The target is an acylphosphatase from an unclassified Elusimicrobiota bacterium.

Target sequence: MMRLKLRISGSVQGVGYRFFMQGLARRQDLTGWVRNCSNGDVETEAQGQKERLEDFILQLEKGHPWAQVSKIMREPLPEKILEKGFEIRF

Starting nanobody, numbered sequentially along the chain: QVQLVESGGRLVQTGGSLRLSCAASGDTLRTHDMGWFRQAPGKEREFVAAIFARTGDTYYADSVAGRFTISRDNAKNTVALQMNSLKPEDTAIYYCAAKKATLEKNRKEYWGQGTQVTVSS

Modelled complex:
């Protein structure tokens, strides 16, 4: 069980990327949240099993047909106890 | 070779509903992610909705979430866009799009010719 903060850069807003991410996270049993940043990036905290987080990152980079991801930065975070769900923050 | 033909665009009043259809050639729906885009006069083409081939998951632009529903009919080889609670800002040419459902870079992108939707006040 691990928690990551991800910052996703590129042409990633306005293409349903947050909804794509929420669906993917739920299928991978990840908890956390996602939001749009004012500079055009998408930011997320995601928590779950290491192998599932690695697949999540792969799909975030390559899995959305109309998003253009240029970079994903990662930062380890402390786990959150009792976190449920994966939600879009506005 | 992928061919896409949109239909169903017309003039509707604010608050009305409209259903667009996209006829796809061959085995396209099994092998391609499908989407709807729109372009209003003087603006860039923008994403509206997508349905992914492998999972069947659907995704929407914020401006249409809760009002529009994308769906597919594999037997008829069609993708539909149900548009409810239409607003004047939904006025645009609506395009069906397809991209091969792979993780490869530079996936070939296919477009229809478009169908005009006009929402009057």
């Amino acid at each position: 069980m691990m928690r990551l903060k991800l910052r996703i850069s590129g042409s990633v807003q306005g293409v349903g990327y947050r909804f794509f991410m929420q669906g993917l996270a739920r299928r991978q049993d990840l908890t956390g949240w996602v939001r749009n940043c004012s500079n055009g990036d998408v930011e997320t905290e995601a928590q779950g099993q290491k192998e599932r987080l690695e697949d999540f990152i792969l799909q975030l980079e390559k899995g959305h047909p109309w998003a253009q991801v240029s970079k994903i930065m990662r930062e380890p975070l402390p786990e959150k106890i009792l976190e449920k769900g994966f939600e879009i923050r506005f | 070779q992928v061919q896409l033909v949109e239909s169903g665009g017309r003039l509707v009043q604010t608050g009305g509903s409209l259903r667009l259809s996209c006829a796809a050639s061959g085995d396209t729906l099994r092998t391609h992610d499908m989407g709807w885009f729109r372009q209003a006069p003087g603006k860039e083409r923008e994403f509206v909705a997508a349905i992914f081939a492998r999972t069947g998951d659907t995704y929407y632009a914020d401006s249409v979430a809760g009002r529009f529903t994308i769906s597919r009919d594999n037997a008829k080889n069609t993708v539909a866009l149900q548009m409810n609670s239409l607003k004047p800002e939904d006025t645009a040419i609506y395009y069906c799009a397809a991209k091969k459902a792979t993780l490869e870079k530079n996936r070939k992108e296919y477009w229809g010719q478009g169908t005009q939707v006009t929402v009057s006040s």

Every structure and binding effect here is computed, not measured.

Problem: How does binding shift, if at all, with isoleucine in place of the binder's Ala50?

Solution: Predicted binding shifts upward, and this variant becomes the reference, the design to beat. In CDR2, alanine rests against target Trp66. Isoleucine also reaches Pro65, probably filling spare room beside these rings.

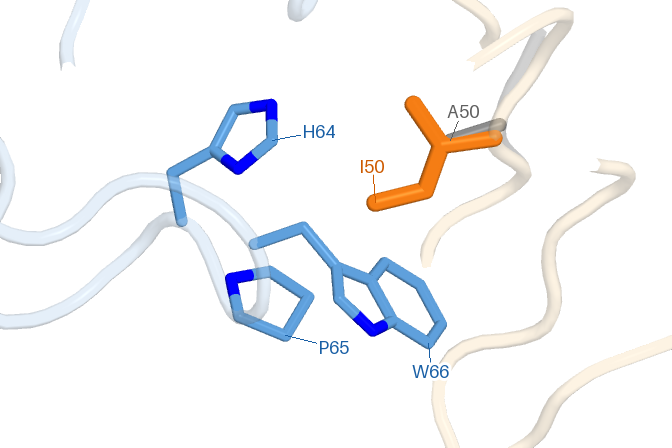
Isoleucine (orange) in place of Ala50 (gray), near target His64, Pro65 and Trp66 (blue). Each close-up shows one of several predicted models, with close polar atoms joined by dashes; the discussion ignores those that don't recur across predictions.

Problem: Is serine in place of Thr55 likely to hurt the interaction?

Solution: No, it is predicted to stay about the same, so the reference stands. This CDR2 threonine only grazes target Arg27, and serine makes no lasting contact, so there seems little to lose.

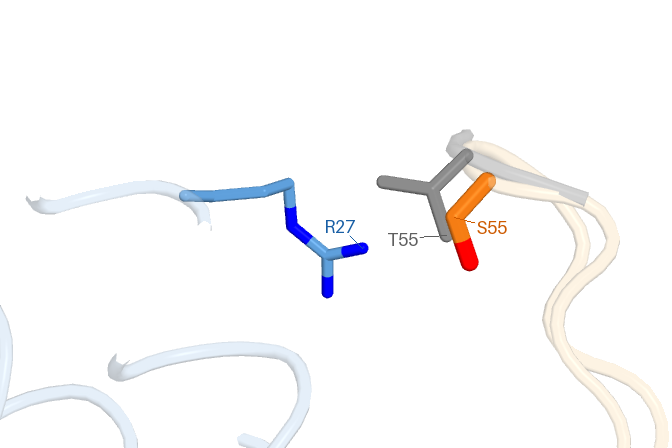
Serine in place of Thr55, near target Arg27.

Problem: With asparagine in place of Asp33, arginine for Gly35, histidine for Thr55 and arginine for Leu103, does the nanobody bind more or less avidly?

Solution: Far less avidly, by prediction, and it cannot be placed reliably on the target. In the reference, CDR1's Gly35 skims target Trp66, and CDR3's Leu103 lies against target Leu58 and Lys62. Arginine might crowd the first site or repel the lysine at the second, but neither effect is isolated.

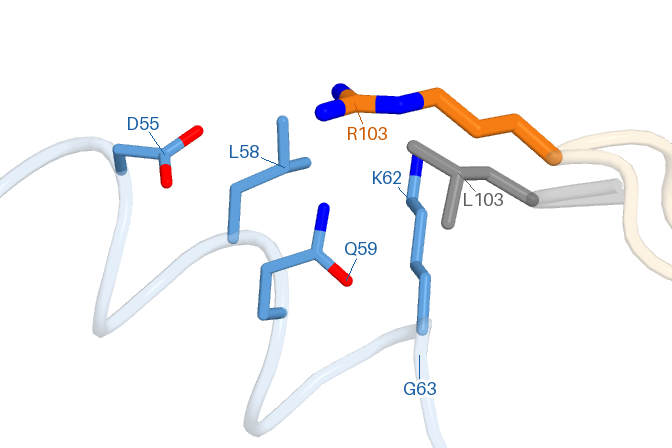
Arginine in place of Leu103, laid onto the reference pose near target Leu58 and Lys62.

Problem: Would tyrosine in place of Ile50 bind less well than the reference?

Solution: Yes, far less well in the model. Tyrosine still touches target Pro65 and Trp66, but the binder's Phe52 loses target His64. The space that accepts isoleucine may be too tight for a large ring.

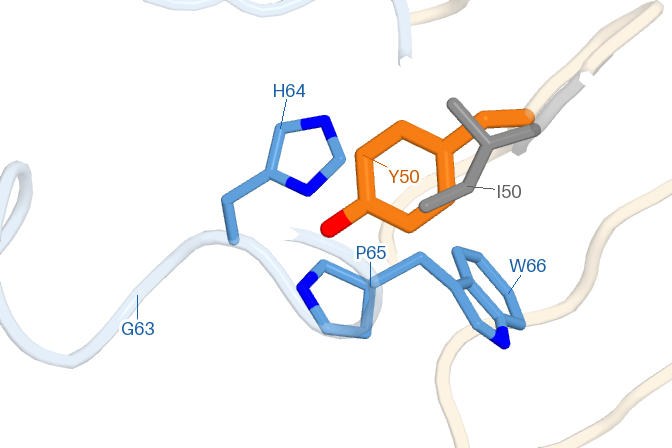
Tyrosine in place of Ile50, near target His64, Pro65 and Trp66.

Problem: How does binding shift with alanine in place of Ile50, leucine for Phe52, tyrosine for Arg54 and threonine for Glu109?

Solution: Predicted binding hardly shifts, and the reference stays. Alanine only brushes target Trp66, leucine keeps target Phe20 and Pro65 but not His64, and position 54 still makes no lasting contact. Threonine in CDR3 gains a hydrogen bond to target Trp66, so gains and losses may cancel.

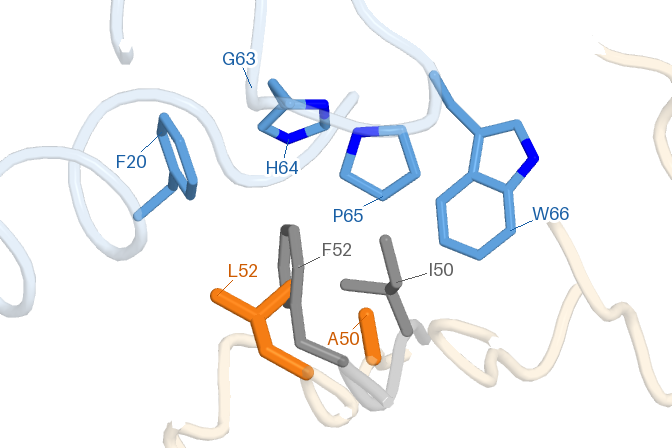
Leucine in place of Phe52 and alanine in place of Ile50, near target Phe20, Pro65 and Trp66.

Problem: Are leucine in place of Asp33, methionine for Ile50, tyrosine for Leu103 and phenylalanine for Arg107 likely to hurt?

Solution: Yes, the predicted loss is large, with no dependable binding arrangement. The original residues at 33, 50 and 107 all touch target Pro65. Rebuilding its surroundings may spoil the fit, though no single change can be blamed.

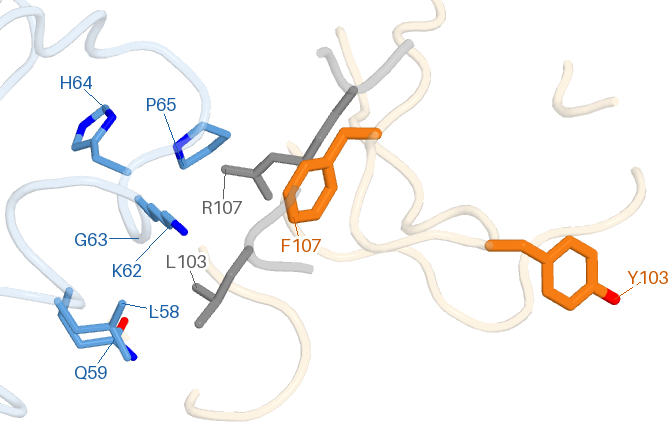
Phenylalanine in place of Arg107 and tyrosine in place of Leu103, laid onto the reference pose near target Leu58, Lys62 and Pro65.

Problem: With aspartate in place of Ile50, leucine for Asp57, methionine for Tyr59 and arginine for Leu103, is binding more or less avid?

Solution: It is computed to be far less avid, and the pose is uncertain. The changes remove Asp57's salt bridge to target Arg27 and the ring that meets target Phe19 and Phe20. They also put a charge beside target Pro65 and Trp66, where burying it could be costly.

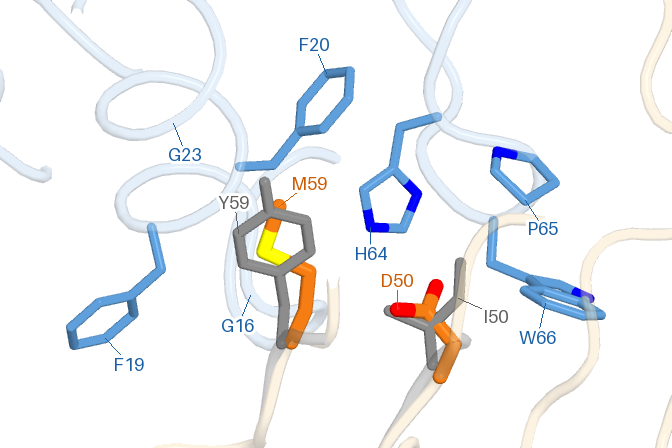
Methionine in place of Tyr59 and aspartate in place of Ile50, laid onto the reference pose near target Phe19, Phe20 and Trp66.

Problem: Would alanine in place of Ile50, leucine for Phe52, serine for Thr55 and phenylalanine for Tyr59 bind less well?

Solution: No, this variant is predicted to bind far better, and it becomes the reference with all four changes. Phe59 keeps tyrosine's contacts with target Phe19 and Phe20 and adds Gly16 and His64. Ser55 now lies against target Arg27 and forms a backbone hydrogen bond with it, while Ala50 and Leu52 each touch less than their predecessors. Shedding the tyrosine hydroxyl may let the ring settle into a largely nonpolar patch, but that change is never tested alone.

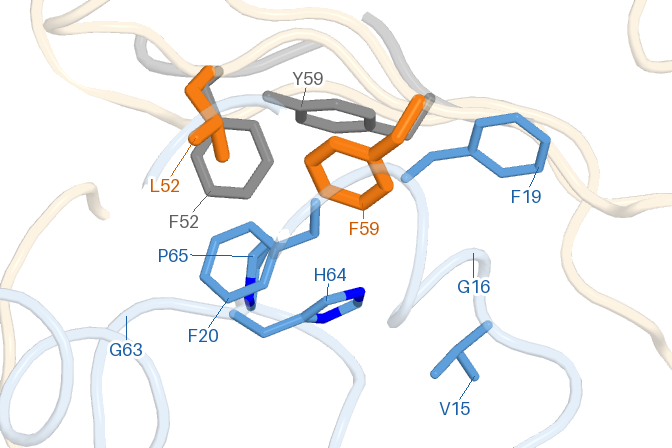
Phenylalanine in place of Tyr59 and leucine in place of Phe52, near target Gly16, Phe19, Phe20 and His64.

Problem: How does binding shift with glutamate in place of Phe59?

Solution: Predicted binding shifts sharply downward. Glutamate hydrogen-bonds to target His64 but loses Phe19, and the binder's hold on target Arg27 loosens. A charged group seems a poor substitute for a ring among these aromatic residues.

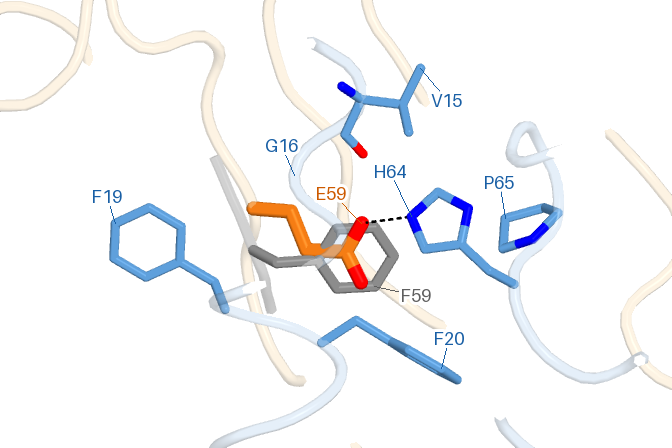
Glutamate in place of Phe59, near target Phe19, Phe20 and His64.

Problem: Are glycine in place of Asp33, serine for Gly35, glutamate for Asp57 and asparagine for Glu109 likely to hurt?

Solution: Yes, badly, according to the model. Glu57 keeps the salt bridge to target Arg27, and Ser35 meets target Trp66. However, the binder's positions 33 and 107 lose target Pro65, Ser55 leaves target Arg27, and the hydrogen bond that Glu109 makes to target Trp66 in this reference disappears. The damage may be shared.

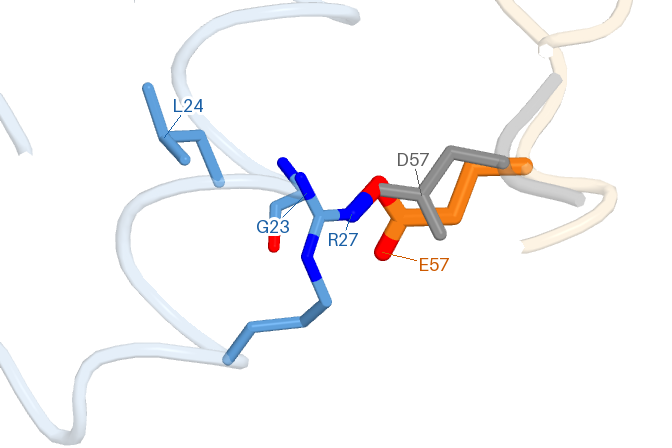
Glutamate in place of Asp57, near target Gly23, Leu24 and Arg27.

Problem: With methionine in place of Glu109, is binding more or less avid?

Solution: Far less avid, by prediction. Methionine rests against target Trp66 without the hydrogen bond, and the binder's Arg107 loses both target Pro65 and its hydrogen bond to the target's Lys62 backbone. A polar group here may help hold CDR3 in position.

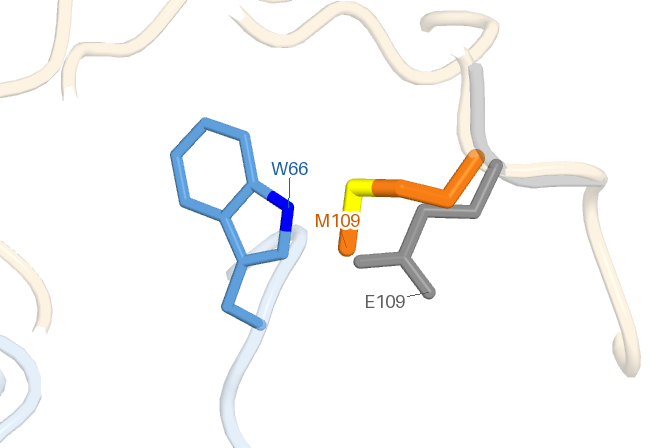
Methionine in place of Glu109, near target Trp66.

Problem: Would phenylalanine in place of Asp33, valine for Met34, valine for Lys99 and glutamate for Arg107 bind less well?

Solution: Yes, the model expects far weaker binding. Positions 33 and 34 keep their contacts, but Val99 cannot make lysine's hydrogen bond to the target's Pro65 backbone, and Glu107 loses its hold on the target. Long, positive side chains may suit these backbone carbonyls, although neither change is tested alone.

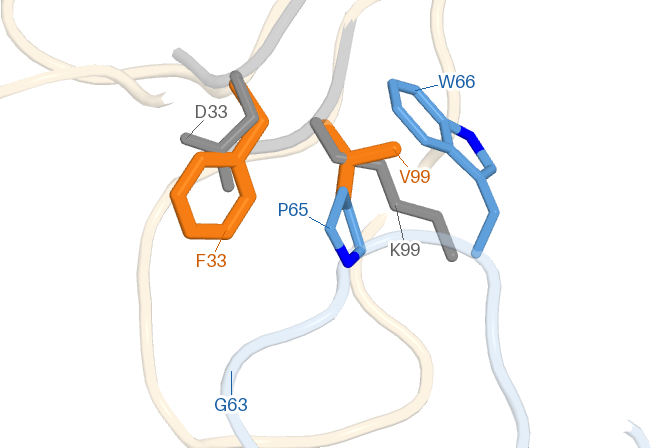
Valine in place of Lys99 and phenylalanine in place of Asp33, near target Pro65 and Trp66.

Problem: How does binding shift with tyrosine in place of Asp57?

Solution: It shifts downward in the prediction. Tyrosine gains contacts with target Phe19, Phe20 and Gly23, including backbone hydrogen bonds. Yet it leaves target Arg27, and the binder's Ser55 loses its hydrogen bond there, which may outweigh the gains.

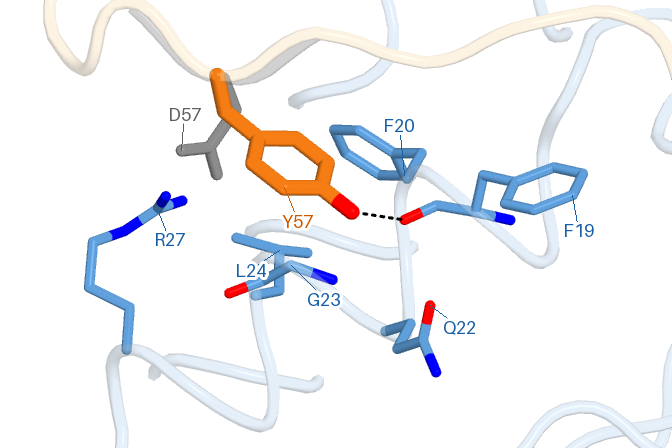
Tyrosine in place of Asp57, near target Phe19, Phe20, Gly23 and Arg27.

Problem: Are aspartate in place of Gly35, glycine for both Leu52 and Ser55, and tyrosine for Leu103 likely to hurt?

Solution: Yes, predicted binding falls steeply, and no trustworthy pose emerges. The glycines remove side chains that meet target Phe20, Pro65 and Arg27 and may make CDR2 floppier. The other changes could contribute too.

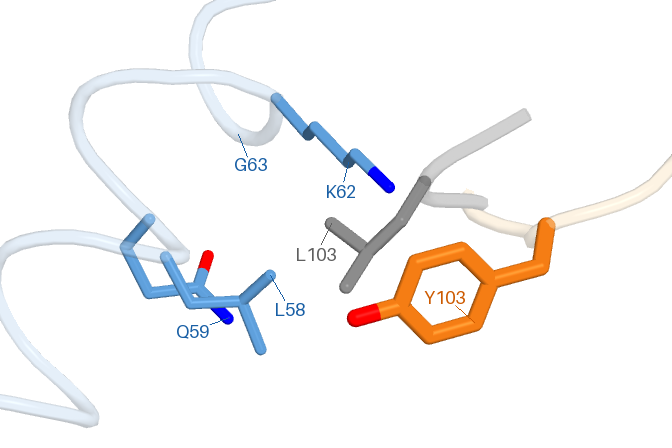
Tyrosine in place of Leu103, laid onto the reference pose near target Leu58 and Lys62.

Problem: With valine in place of Asp57, is binding more or less avid?

Solution: It is predicted to be about equally avid, so Asp57 stays. Valine gives up the salt bridge but still leans on target Arg27 and adds Gly23. Alongside the tyrosine result, this suggests that a compact fit against the arginine matters more than charge.

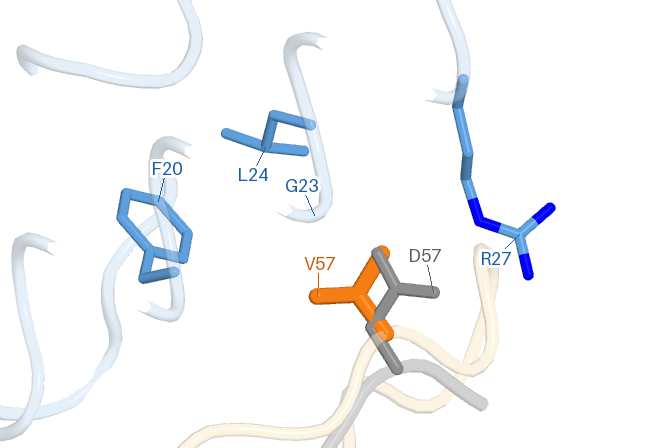
Valine in place of Asp57, near target Gly23 and Arg27.

Problem: Would glycine in place of Asp33, tryptophan for Phe59, isoleucine for Lys99 and proline for Leu103 bind less well?

Solution: Yes, far less well by prediction, with the pose left in doubt. Tryptophan may be too large for the patch around target Phe19 and Phe20, isoleucine cannot hydrogen-bond as Lys99 does, and proline may distort CDR3. These effects cannot be separated.

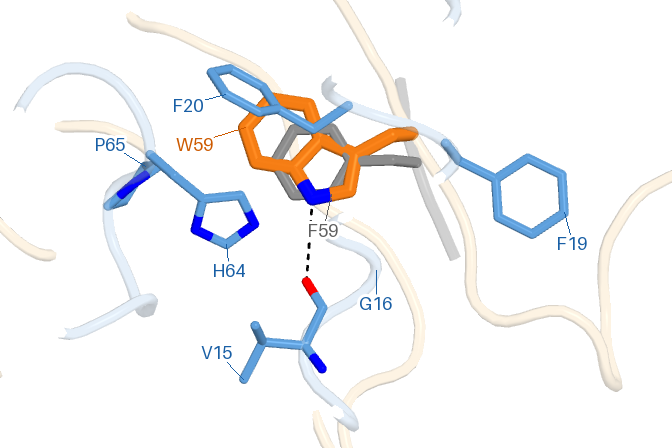
Tryptophan in place of Phe59, laid onto the reference pose near target Phe19, Phe20 and His64.

Problem: How does binding shift with isoleucine in place of Leu52, glutamate for Asp57, glycine for Ala98 and isoleucine for Leu103?

Solution: Predicted binding drops a long way. Ile52 loses target Phe20, Ile103 comes away from target Leu58 and Lys62, and Ser55 leaves target Arg27 even though Glu57 keeps the salt bridge. These conservative changes may together disturb a shape-sensitive fit.

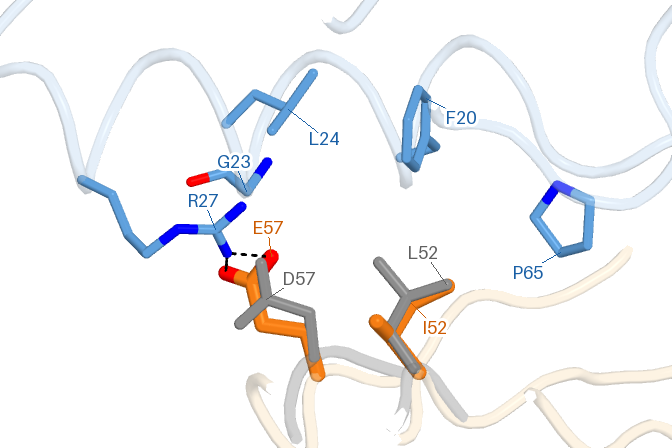
Glutamate in place of Asp57 and isoleucine in place of Leu52, near target Phe20, Arg27 and Pro65.

The best design differs from the start by Leu52, Ser55 and Phe59, all in CDR2. It is predicted to bind far better, with a confidently modelled interface.

Final sequence: QVQLVESGGRLVQTGGSLRLSCAASGDTLRTHDMGWFRQAPGKEREFVAAILARSGDTFYADSVAGRFTISRDNAKNTVALQMNSLKPEDTAIYYCAAKKATLEKNRKEYWGQGTQVTVSS

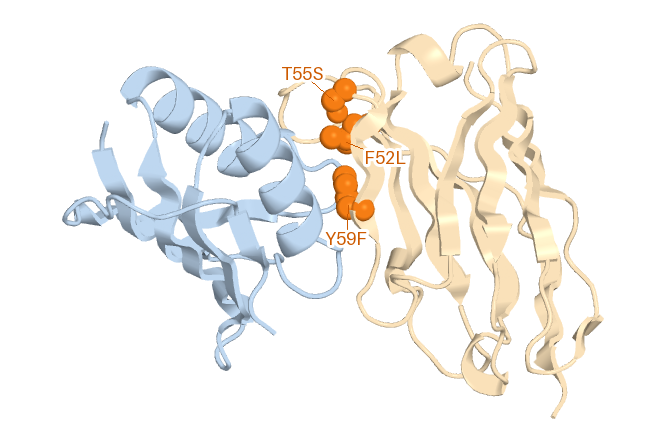
The final complex, with the target pale blue, the binder pale orange and side chains that differ from the start as orange spheres.

The predictions favor a binder that covers the target's Phe19 and Phe20 with nonpolar side chains: phenylalanine at 59, supported by leucine at 52. Beside target Arg27, they favor compact residues, with serine at 55 and aspartate or valine at 57. The framework's Asp62 pairs with target Arg18.

Around target Pro65 and Trp66, the favored design keeps Asp33, Phe37 and a modest nonpolar residue at 50. Lys99 and Arg107 hydrogen-bond to the target's backbone, and Glu109 to its Trp66. Leu103 covers target Leu58 and Lys62, though it is only ever changed alongside other positions.

The clearest things to avoid, by prediction, are tyrosine at 50 or 57, glutamate at 59 and methionine at 109. Each makes contacts of its own while costing contacts elsewhere, so judge a change by its effect on the whole interface.